The target was a GIY-YIG nuclease family protein from an unclassified Richelia. Its binding site was a largely hydrophobic surface formed by helices, strands and loops, with glutamates along one edge.

Target sequence: MNYYNIDPLELPSLPLTERSQLPRQPCVYFVLTDKSVLYIGRTVNLRDRWLGHHRWEQLKELNESVRVAWFECSEHHLLIEIETALINHFEPLLNGSELPFKKPRTTVTFEPEDYEELQRWAEEEFRSVPQLILAIVKRALIERRERKQREDNQ

Starting minibinder, 79 residues: KSRLERLFERLESLLRKLFGRRRVSEEEEREMKRTFREFIREFRRSSSSSSSRSSSRLLFGALILYQKFQEFVRRRRRQ

Here is the predicted structure of the unmutated complex.
Amino acid sequence: MNYYNIDPLELPSLPLTERSQLPRQPCVYFVLTDKSVLYIGRTVNLRDRWLGHHRWEQLKELNESVRVAWFECSEHHLLIEIETALINHFEPLLNGSELPFKKPRTTVTFEPEDYEELQRWAEEEFRSVPQLILAIVKRALIERRERKQREDNQ
Amino acid sequence: KSRLERLFERLESLLRKLFGRRRVSEEEEREMKRTFREFIREFRRSSSSSSSRSSSRLLFGALILYQKFQEFVRRRRRQ
Repeated sequence: MNYYNIDPLELPSLPLTERSQLPRQPCVYFVLTDKSVLYIGRTVNLRDRWLGHHRWEQLKELNESVRVAWFECSEHHLLIEIETALINHFEPLLNGSELPFKKPRTTVTFEPEDYEELQRWAEEEFRSVPQLILAIVKRALIERRERKQREDNQ
Repeated sequence: KSRLERLFERLESLLRKLFGRRRVSEEEEREMKRTFREFIREFRRSSSSSSSRSSSRLLFGALILYQKFQEFVRRRRRQ
């Protein structure tokens, strides 16, 4: 069943690309695509929220069809109750977790022999290969920071 | 009729009373707000047991009714 066959676009809305035109008002807001409610939030000033919001940087990489719809309400307690009701009802994908781009990711390529060695090493430690790589890199970063700290204290 | 539907009809009735009028009393504002809060609470209560397309549509309808009410109040206060 698609919960999205109700129309949040009966509320006022704008494309995210026009976020400078959002109202400077307290609101509950929806981040929408054609098919789904991605995120529901509340704010004391919708325009300020979206002009400086780091999620905007991540969302604009998705698709130009993203819109923000909103419900203005000056009463803070009502905004909280409305936000809660809407999140519980829609269970938007992004409200229960961080956006997919919050942690940086990168791709590394290995010579086949090196990758086979990493696989064996990961098995010895009961880890996946990505878990092992992260552990190795974290140790290297800690050592580097400690070395720099000693140099700065000298 | 469900309690949610009765609360929705009460919101609609309160907004409809404003048709053609120039003012909203403080009592009418308080009643609209109280009714809307009751609607939101009842919506949350009923959502946990079952959810339907008609309940979702009532929720958005209630939001729109309350937004129109707030706009009406703002305009009258500035005049």

Structures and outcomes alike were computed rather than measured, so every statement about binding rests on a prediction of the interface.

In the starting model, binder helix 2 lay along target L78, I82 and A85, while helix 3 covered target I6, F30, F71 and L86. Binder K33, R37 and R74 formed salt bridges at the acidic edge. Each variant introduced substitutions into the best binder so far, the baseline, and was compared with it.

## Variant 1: positions 53 and 66

R53->G with Y66->F had a neutral predicted effect, and the baseline was kept. Glycine gave up the packing on target N5 and only grazed target E125. Phenylalanine stayed on target F71 but lost L78. Neither the arginine side chain nor the tyrosine hydroxyl appeared essential.

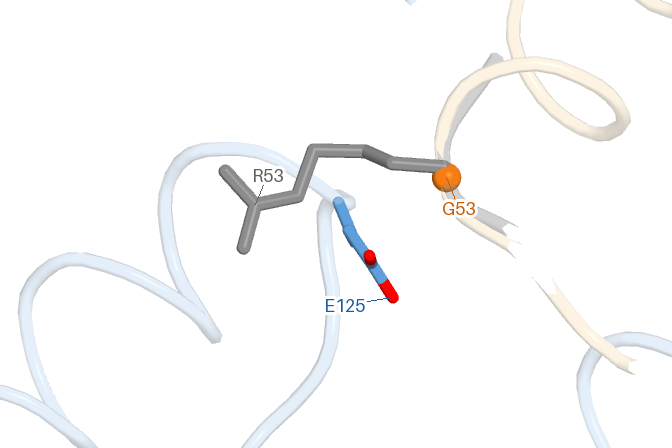
R53->G near target E125, with the old binder overlaid on the new pose, the old side chain gray, the new one orange and the target residue blue. These views use one predicted model apiece and draw its polar contacts as dashes; only those that persist from model to model count as bonds in the text.

## Variant 2: positions 40 and 57

For I40->H with R57->N, the predicted effect was strongly negative. Binder I40 had rested against target E81 and I82, and binder R57 against target I6. The variant could not be placed reliably, so its contacts were unknown. A polar ring may fit poorly beside target I82, although either substitution could have been responsible.

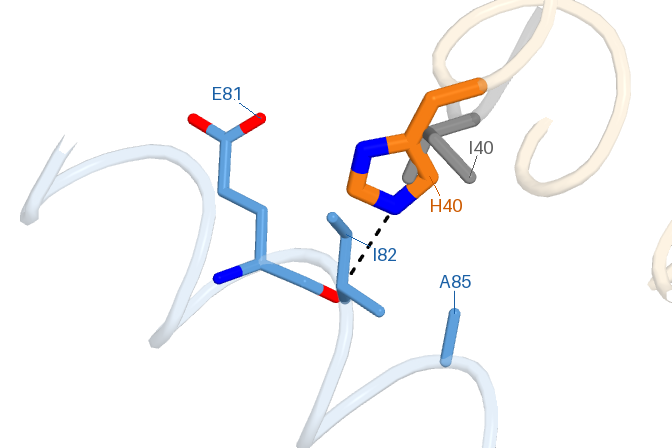
I40->H beside target E81, I82 and A85.

## Variant 3: positions 37 and 40

Pairing R37->V with I40->H gave a negative predicted effect. Valine could not replace the salt bridge from binder R37 to target E75, and again no dependable pose emerged. Histidine at position 40 was common to this variant and the previous one, which made it a suspect without isolating it.

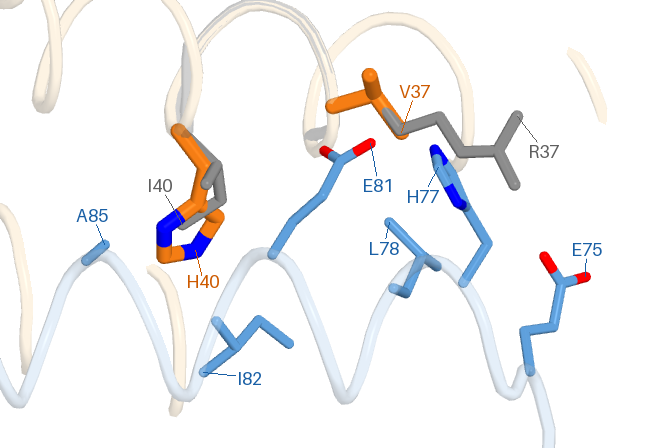
I40->H and R37->V, overlaid on the earlier pose, with target E75, L78, E81 and I82.

## Variant 4: positions 40 and 67

The predicted effect of I40->V with Q67->E was neutral. Valine preserved the packing against target E81 and I82, suggesting that a smaller aliphatic group sufficed. Glutamine had lain against target P12 and F71, whereas glutamate only brushed target F71 and E72. Elsewhere, binder R53 gained contact with target E125.

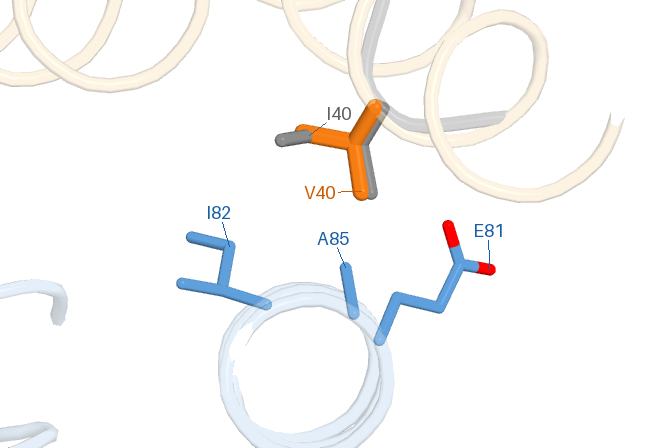
I40->V with target E81, I82 and A85, the old binder overlaid on the new pose.

## Variant 5: positions 60 and 63

F60->D and L63->F together had a strongly negative predicted effect. Binder F60 had occupied a patch formed by target I6, P8, L11, F30 and F90, while binder L63 met target F71 and I82. The new pose was uncertain, but the cost of burying a charged aspartate among nonpolar groups offered a likely explanation.

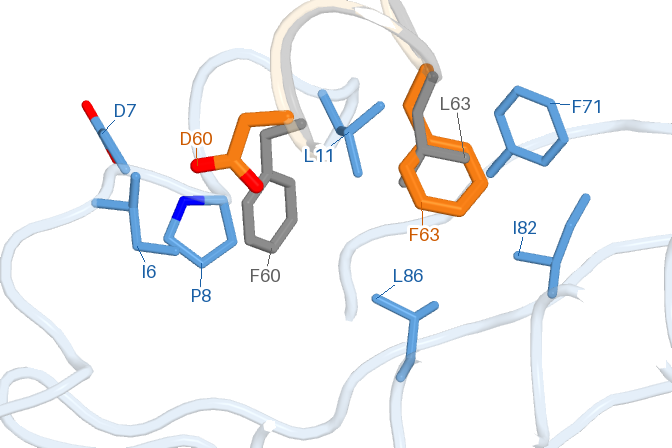
F60->D and L63->F, overlaid on the earlier pose, with target I6, P8, L11, F71 and I82.

## Variant 6: positions 33 and 44

With K33->D and R44->M, the predicted effect was negative. Aspartate lost the salt bridge to target E75 and found no stable partner, while methionine kept the packing on target T84 and A85. Binder L63 gained target L86, but binder Q70 and R74 lost their polar links to target E72. Charge reversal beside the acidic edge seemed the likelier cause.

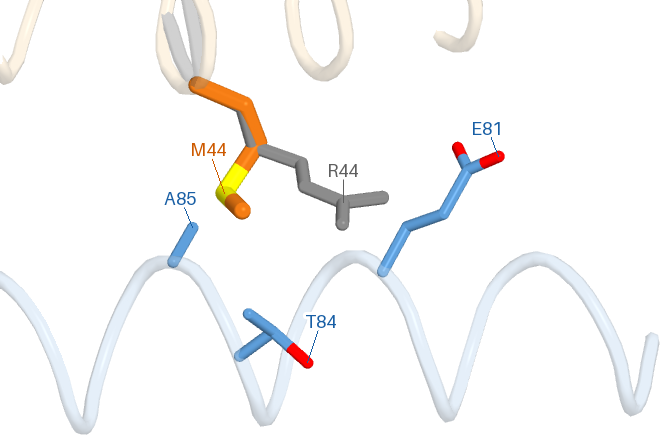
R44->M with target E81, T84 and A85, the old binder overlaid on the new pose.

## Variant 7: positions 36 and 44

F36->D with R44->K produced a large negative predicted effect. Binder F36 had covered target L78 and I82, and binder R44 had lain along target T84 and A85. No trustworthy pose was obtained. Because lysine retained a long, positive side chain, the aspartate facing hydrophobic residues was the more probable problem.

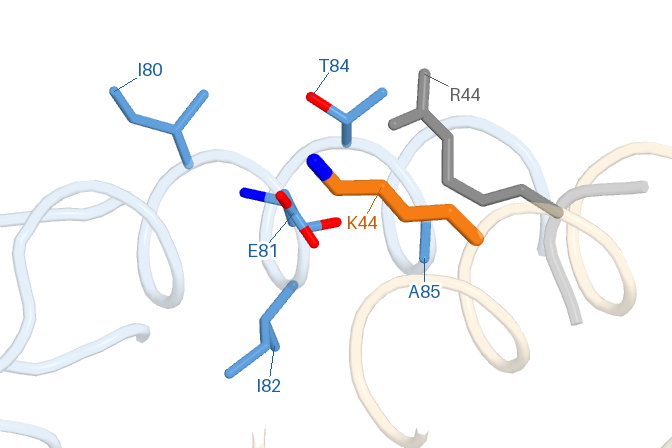
R44->K, overlaid on the earlier pose, with target E81, T84 and A85.

## Variant 8: positions 56 and 63

S56->D with L63->F was neutral in its predicted effect. Aspartate kept the hydrogen bond to target H89 but lost contact with I6. Phenylalanine retained target F71 and I82 and also reached L11, F30 and L86, with no net gain for the pair. Its tolerance here pointed to F60->D as the main liability in variant 5.

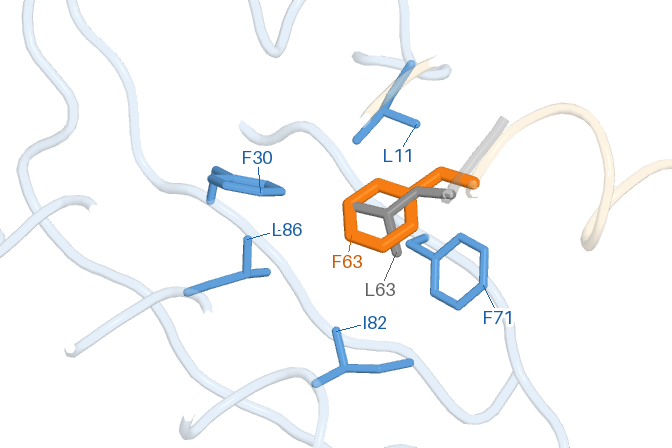
L63->F among target L11, F30, F71, I82 and L86.

## Variant 9: positions 36 and 67

The predicted effect of F36->Y with Q67->Y was strongly negative. The original residues had contacted target L78 and I82, and target P12 and F71, respectively, and the variant had no reliable placement. A buried hydroxyl at position 36 or excess bulk at position 67 could have disturbed the fit.

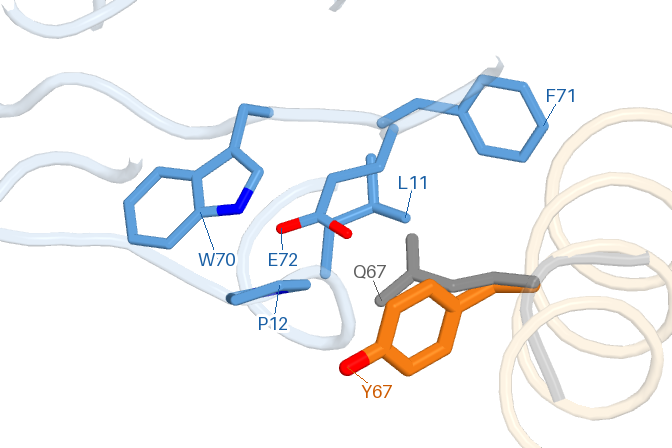
Q67->Y, overlaid on the earlier pose, with target P12, W70, F71 and E72.

## Variant 10: positions 36 and 37

F36->L and R37->L had a negligible predicted effect. Binder L36 made only light contact with target L78 and I82. Binder L37 gave up the salt bridge to target E75 but lay against L78 and E81, and binder R44 formed a new salt bridge with target E81. These gains may have offset the losses.

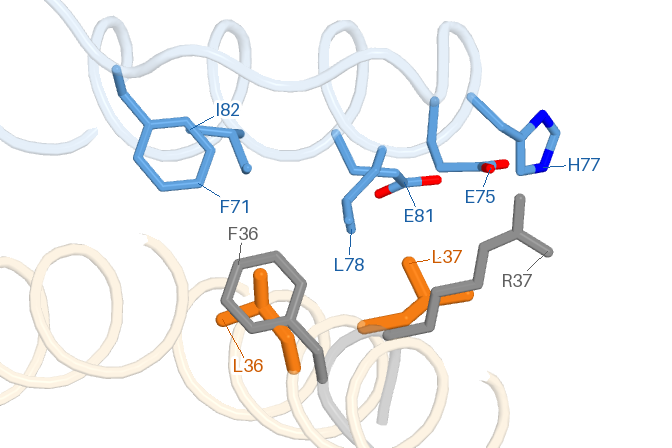
R37->L and F36->L beside target E75, L78, E81 and I82.

## Variant 11: positions 36 and 63

Combining F36->V with L63->Y had a strongly negative predicted effect. Both original side chains had touched target I82, and their replacements could not be located with confidence. Valine may have been too short to cover this surface, while tyrosine may have pushed a hydroxyl into a nonpolar space that had accepted phenylalanine.

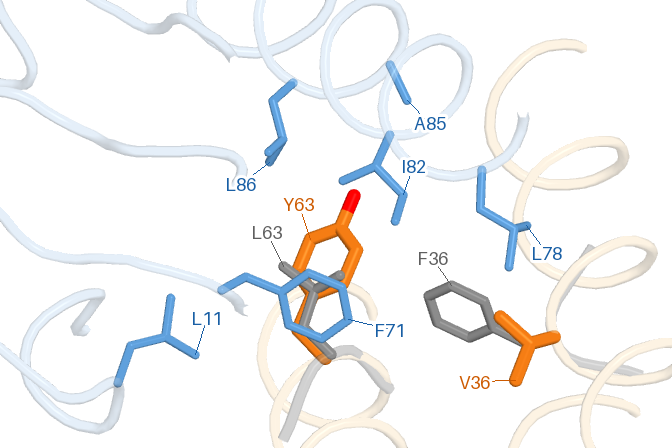
L63->Y and F36->V, overlaid on the earlier pose, with target F71, L78, I82 and L86.

## Variant 12: positions 40 and 66

For I40->K with Y66->L, the predicted effect was large and negative. The pose was unresolved. Lysine brought a charge to a position that had packed on target E81 and I82, and leucine removed the ring that had met target F71 and L78. The result fitted an aliphatic preference at position 40, despite the nearby glutamate, though the lost ring may also have mattered.

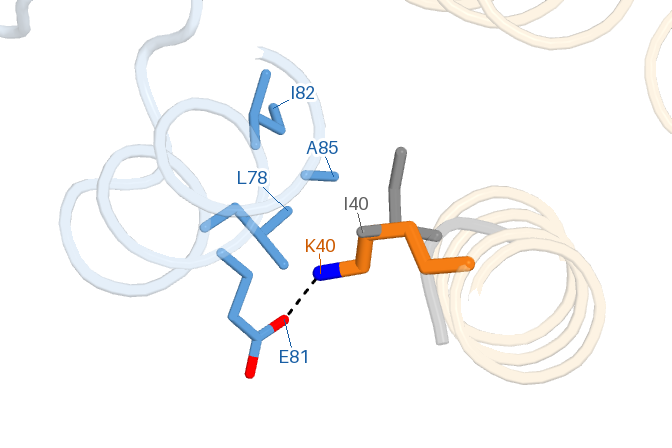
I40->K beside target L78, E81, I82 and A85.

## Variant 13: positions 37 and 44

R37->Y with R44->N had a neutral predicted effect, leaving the starting design as the baseline. Tyrosine lost the salt bridge to target E75 and rested on H77 and L78. Asparagine kept target T84 and A85, adding hydrogen bonds to E81 and to the backbone of E81 and A85. Binder R41 gained target E81, binder L59 moved from target L86 to A85, and binder F60 exchanged target F30 for H89. The interface thus rearranged without a net benefit.

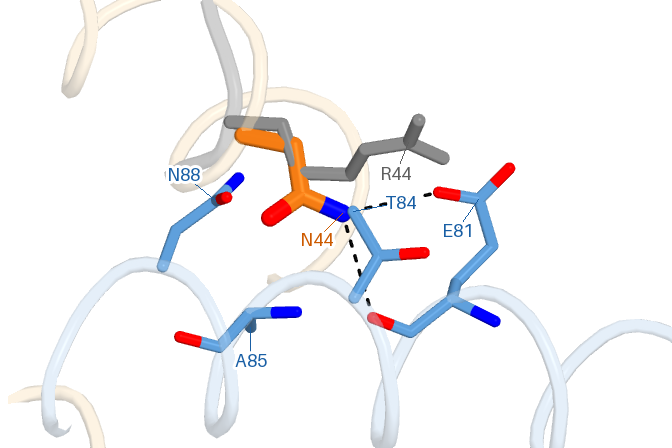
R44->N with target E81, T84, A85 and N88, the old binder overlaid on the new pose.

## Variant 14: positions 60 and 63

The predicted effect of F60->V with L63->M was positive, and both substitutions entered the baseline. Valine covered target I6, D7 and P8, withdrawing from L11, F30 and F90. Methionine kept target F71 and I82 and extended to F30 and L86. Binder Q70 lost its hydrogen bond to the backbone of target E72. Flexible methionine may have filled space vacated by the ring, but neither substitution was tested alone.

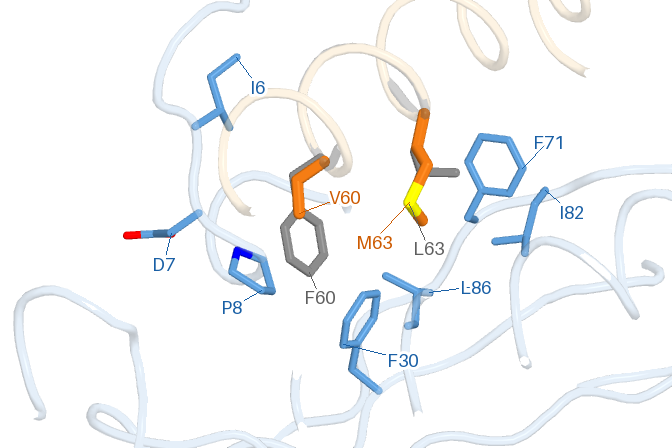
F60->V and L63->M with target I6, P8, F30, F71, I82 and L86, the old binder overlaid on the new pose.

## Variant 15: positions 52 and 55

S52->F with S55->R had a strongly positive predicted effect, and both were carried forward. Binder S52 had only grazed target H89, whereas phenylalanine packed against target H89, F90, E125 and R127. Position 55 went from no stable contact to a light touch on target H89. Binder S56 lost its packing on target H89, and binder V60 on target D7. The added aromatic surface was the likelier source of the gain, although replacing serines may also have steadied the helix.

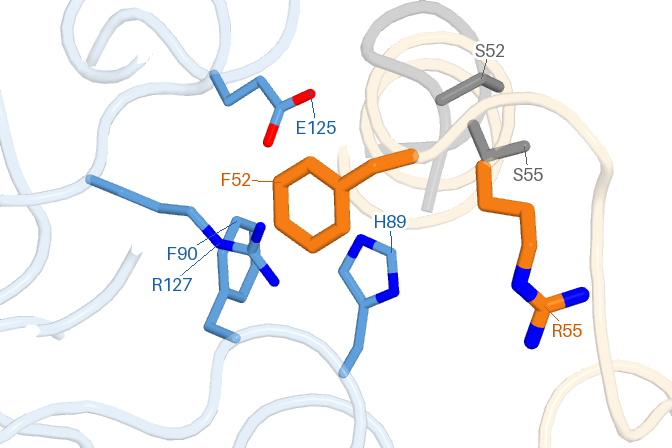
S52->F and S55->R beside target H89, F90, E125 and R127.

## Variant 16: positions 53 and 67

R53->E with Q67->R was neutral in predicted effect against the new baseline. Glutamate lost the contact that binder R53 had by then made with target Y3, while the new arginine preserved the packing on target P12 and F71. Binder L59 gained target A85, and binder R74 lost its salt bridge to target E72. Both substituted positions appeared to tolerate a change of charge.

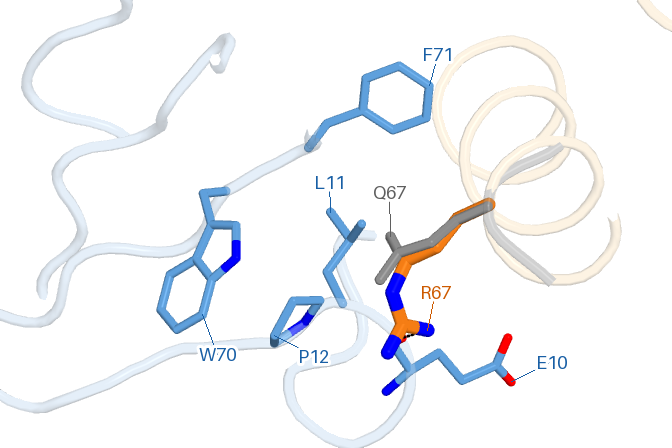
Q67->R beside target E10, L11, P12, W70 and F71.

## Variant 17: positions 59 and 66

With L59->Y and Y66->V, the predicted effect was strongly negative. Binder L59 had sat on target L86, and binder Y66 on target F71. No credible pose remained. Tyrosine may have crowded position 59, or position 66 may have needed a ring, consistent with the earlier phenylalanine and leucine variants.

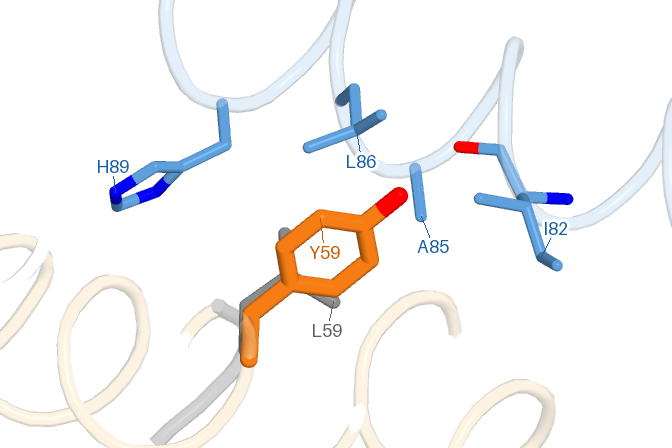
L59->Y, overlaid on the earlier pose, with target I82, A85, L86 and H89.

## Variant 18: positions 43 and 56

F43->Q with S56->M gave a large negative predicted effect. Binder F43 had packed against target H89, while binder S56 hydrogen-bonded to that histidine and touched target F90. The new contacts could not be established. Losing the ring, or replacing a small hydroxyl-bearing side chain with a long one, plausibly disrupted this region.

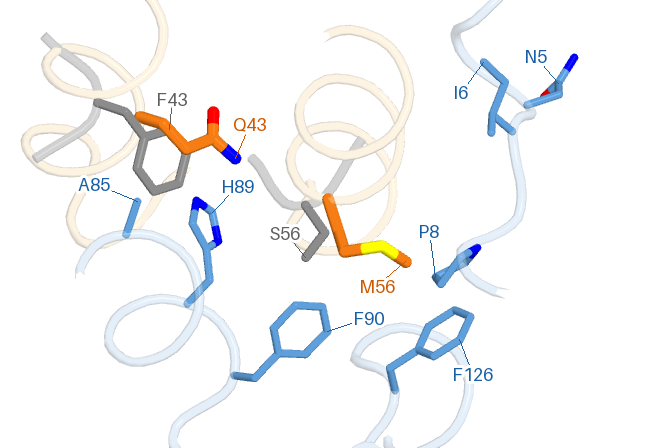
S56->M and F43->Q near target I6, A85, H89 and F90.

## Variant 19: positions 54 and 74

The predicted effect of S54->T with R74->E was neutral, and neither was retained. Position 54 had no persistent target contact before or after. Glutamate at position 74 abolished the salt bridge to target E72, suggesting that this peripheral pairing contributed little.

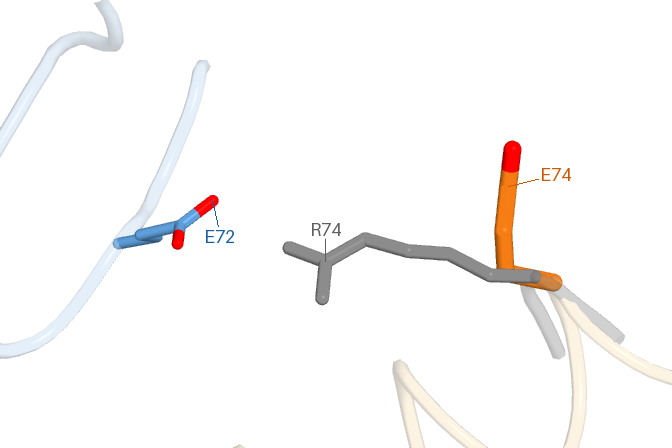
R74->E near target E72.

## The final design

The best design was variant 15, which carried S52->F, S55->R, F60->V and L63->M. Their combined predicted effect relative to the start was strongly positive, and the interface was modelled with confidence.

Final sequence: KSRLERLFERLESLLRKLFGRRRVSEEEEREMKRTFREFIREFRRSSSSSSFRSRSRLLVGAMILYQKFQEFVRRRRRQ

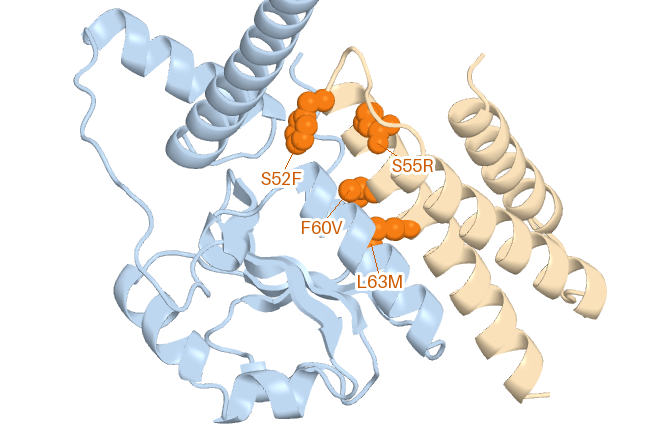
The whole final complex, with the target pale blue, the binder pale orange and the side chains that differ from the start as orange spheres.

## What the predictions favored

The predictions favored a continuous nonpolar face across binder helices 2 and 3. On helix 2, this meant phenylalanine or leucine at position 36 and isoleucine or valine at position 40, facing target L78, E81 and I82. On helix 3, it meant valine at position 60 paired with methionine at 63, the latter reaching target F30, F71, I82 and L86. Leucine at position 59 and an aromatic ring at 66 flanked this core.

Around target H89 and F90, the favored arrangement added binder F52, introduced together with R55, while keeping F43 and a small hydrogen-bonding residue at position 56. At the acidic edge, it kept binder K33 opposite target E75. Binder positions 37, 44, 53, 67 and 74 each accepted different chemistry in at least one variant, and extra contacts alone did not ensure better predicted binding.

Because substitutions came in pairs, individual liabilities remained inferences. The predictions argued against charged or polar groups at binder positions 36, 40 and 60, valine at 36, tyrosine at 59 or 63, and an acid at 33. They also disfavored a long side chain at position 56 and loss of the aromatic rings at 43 and 66.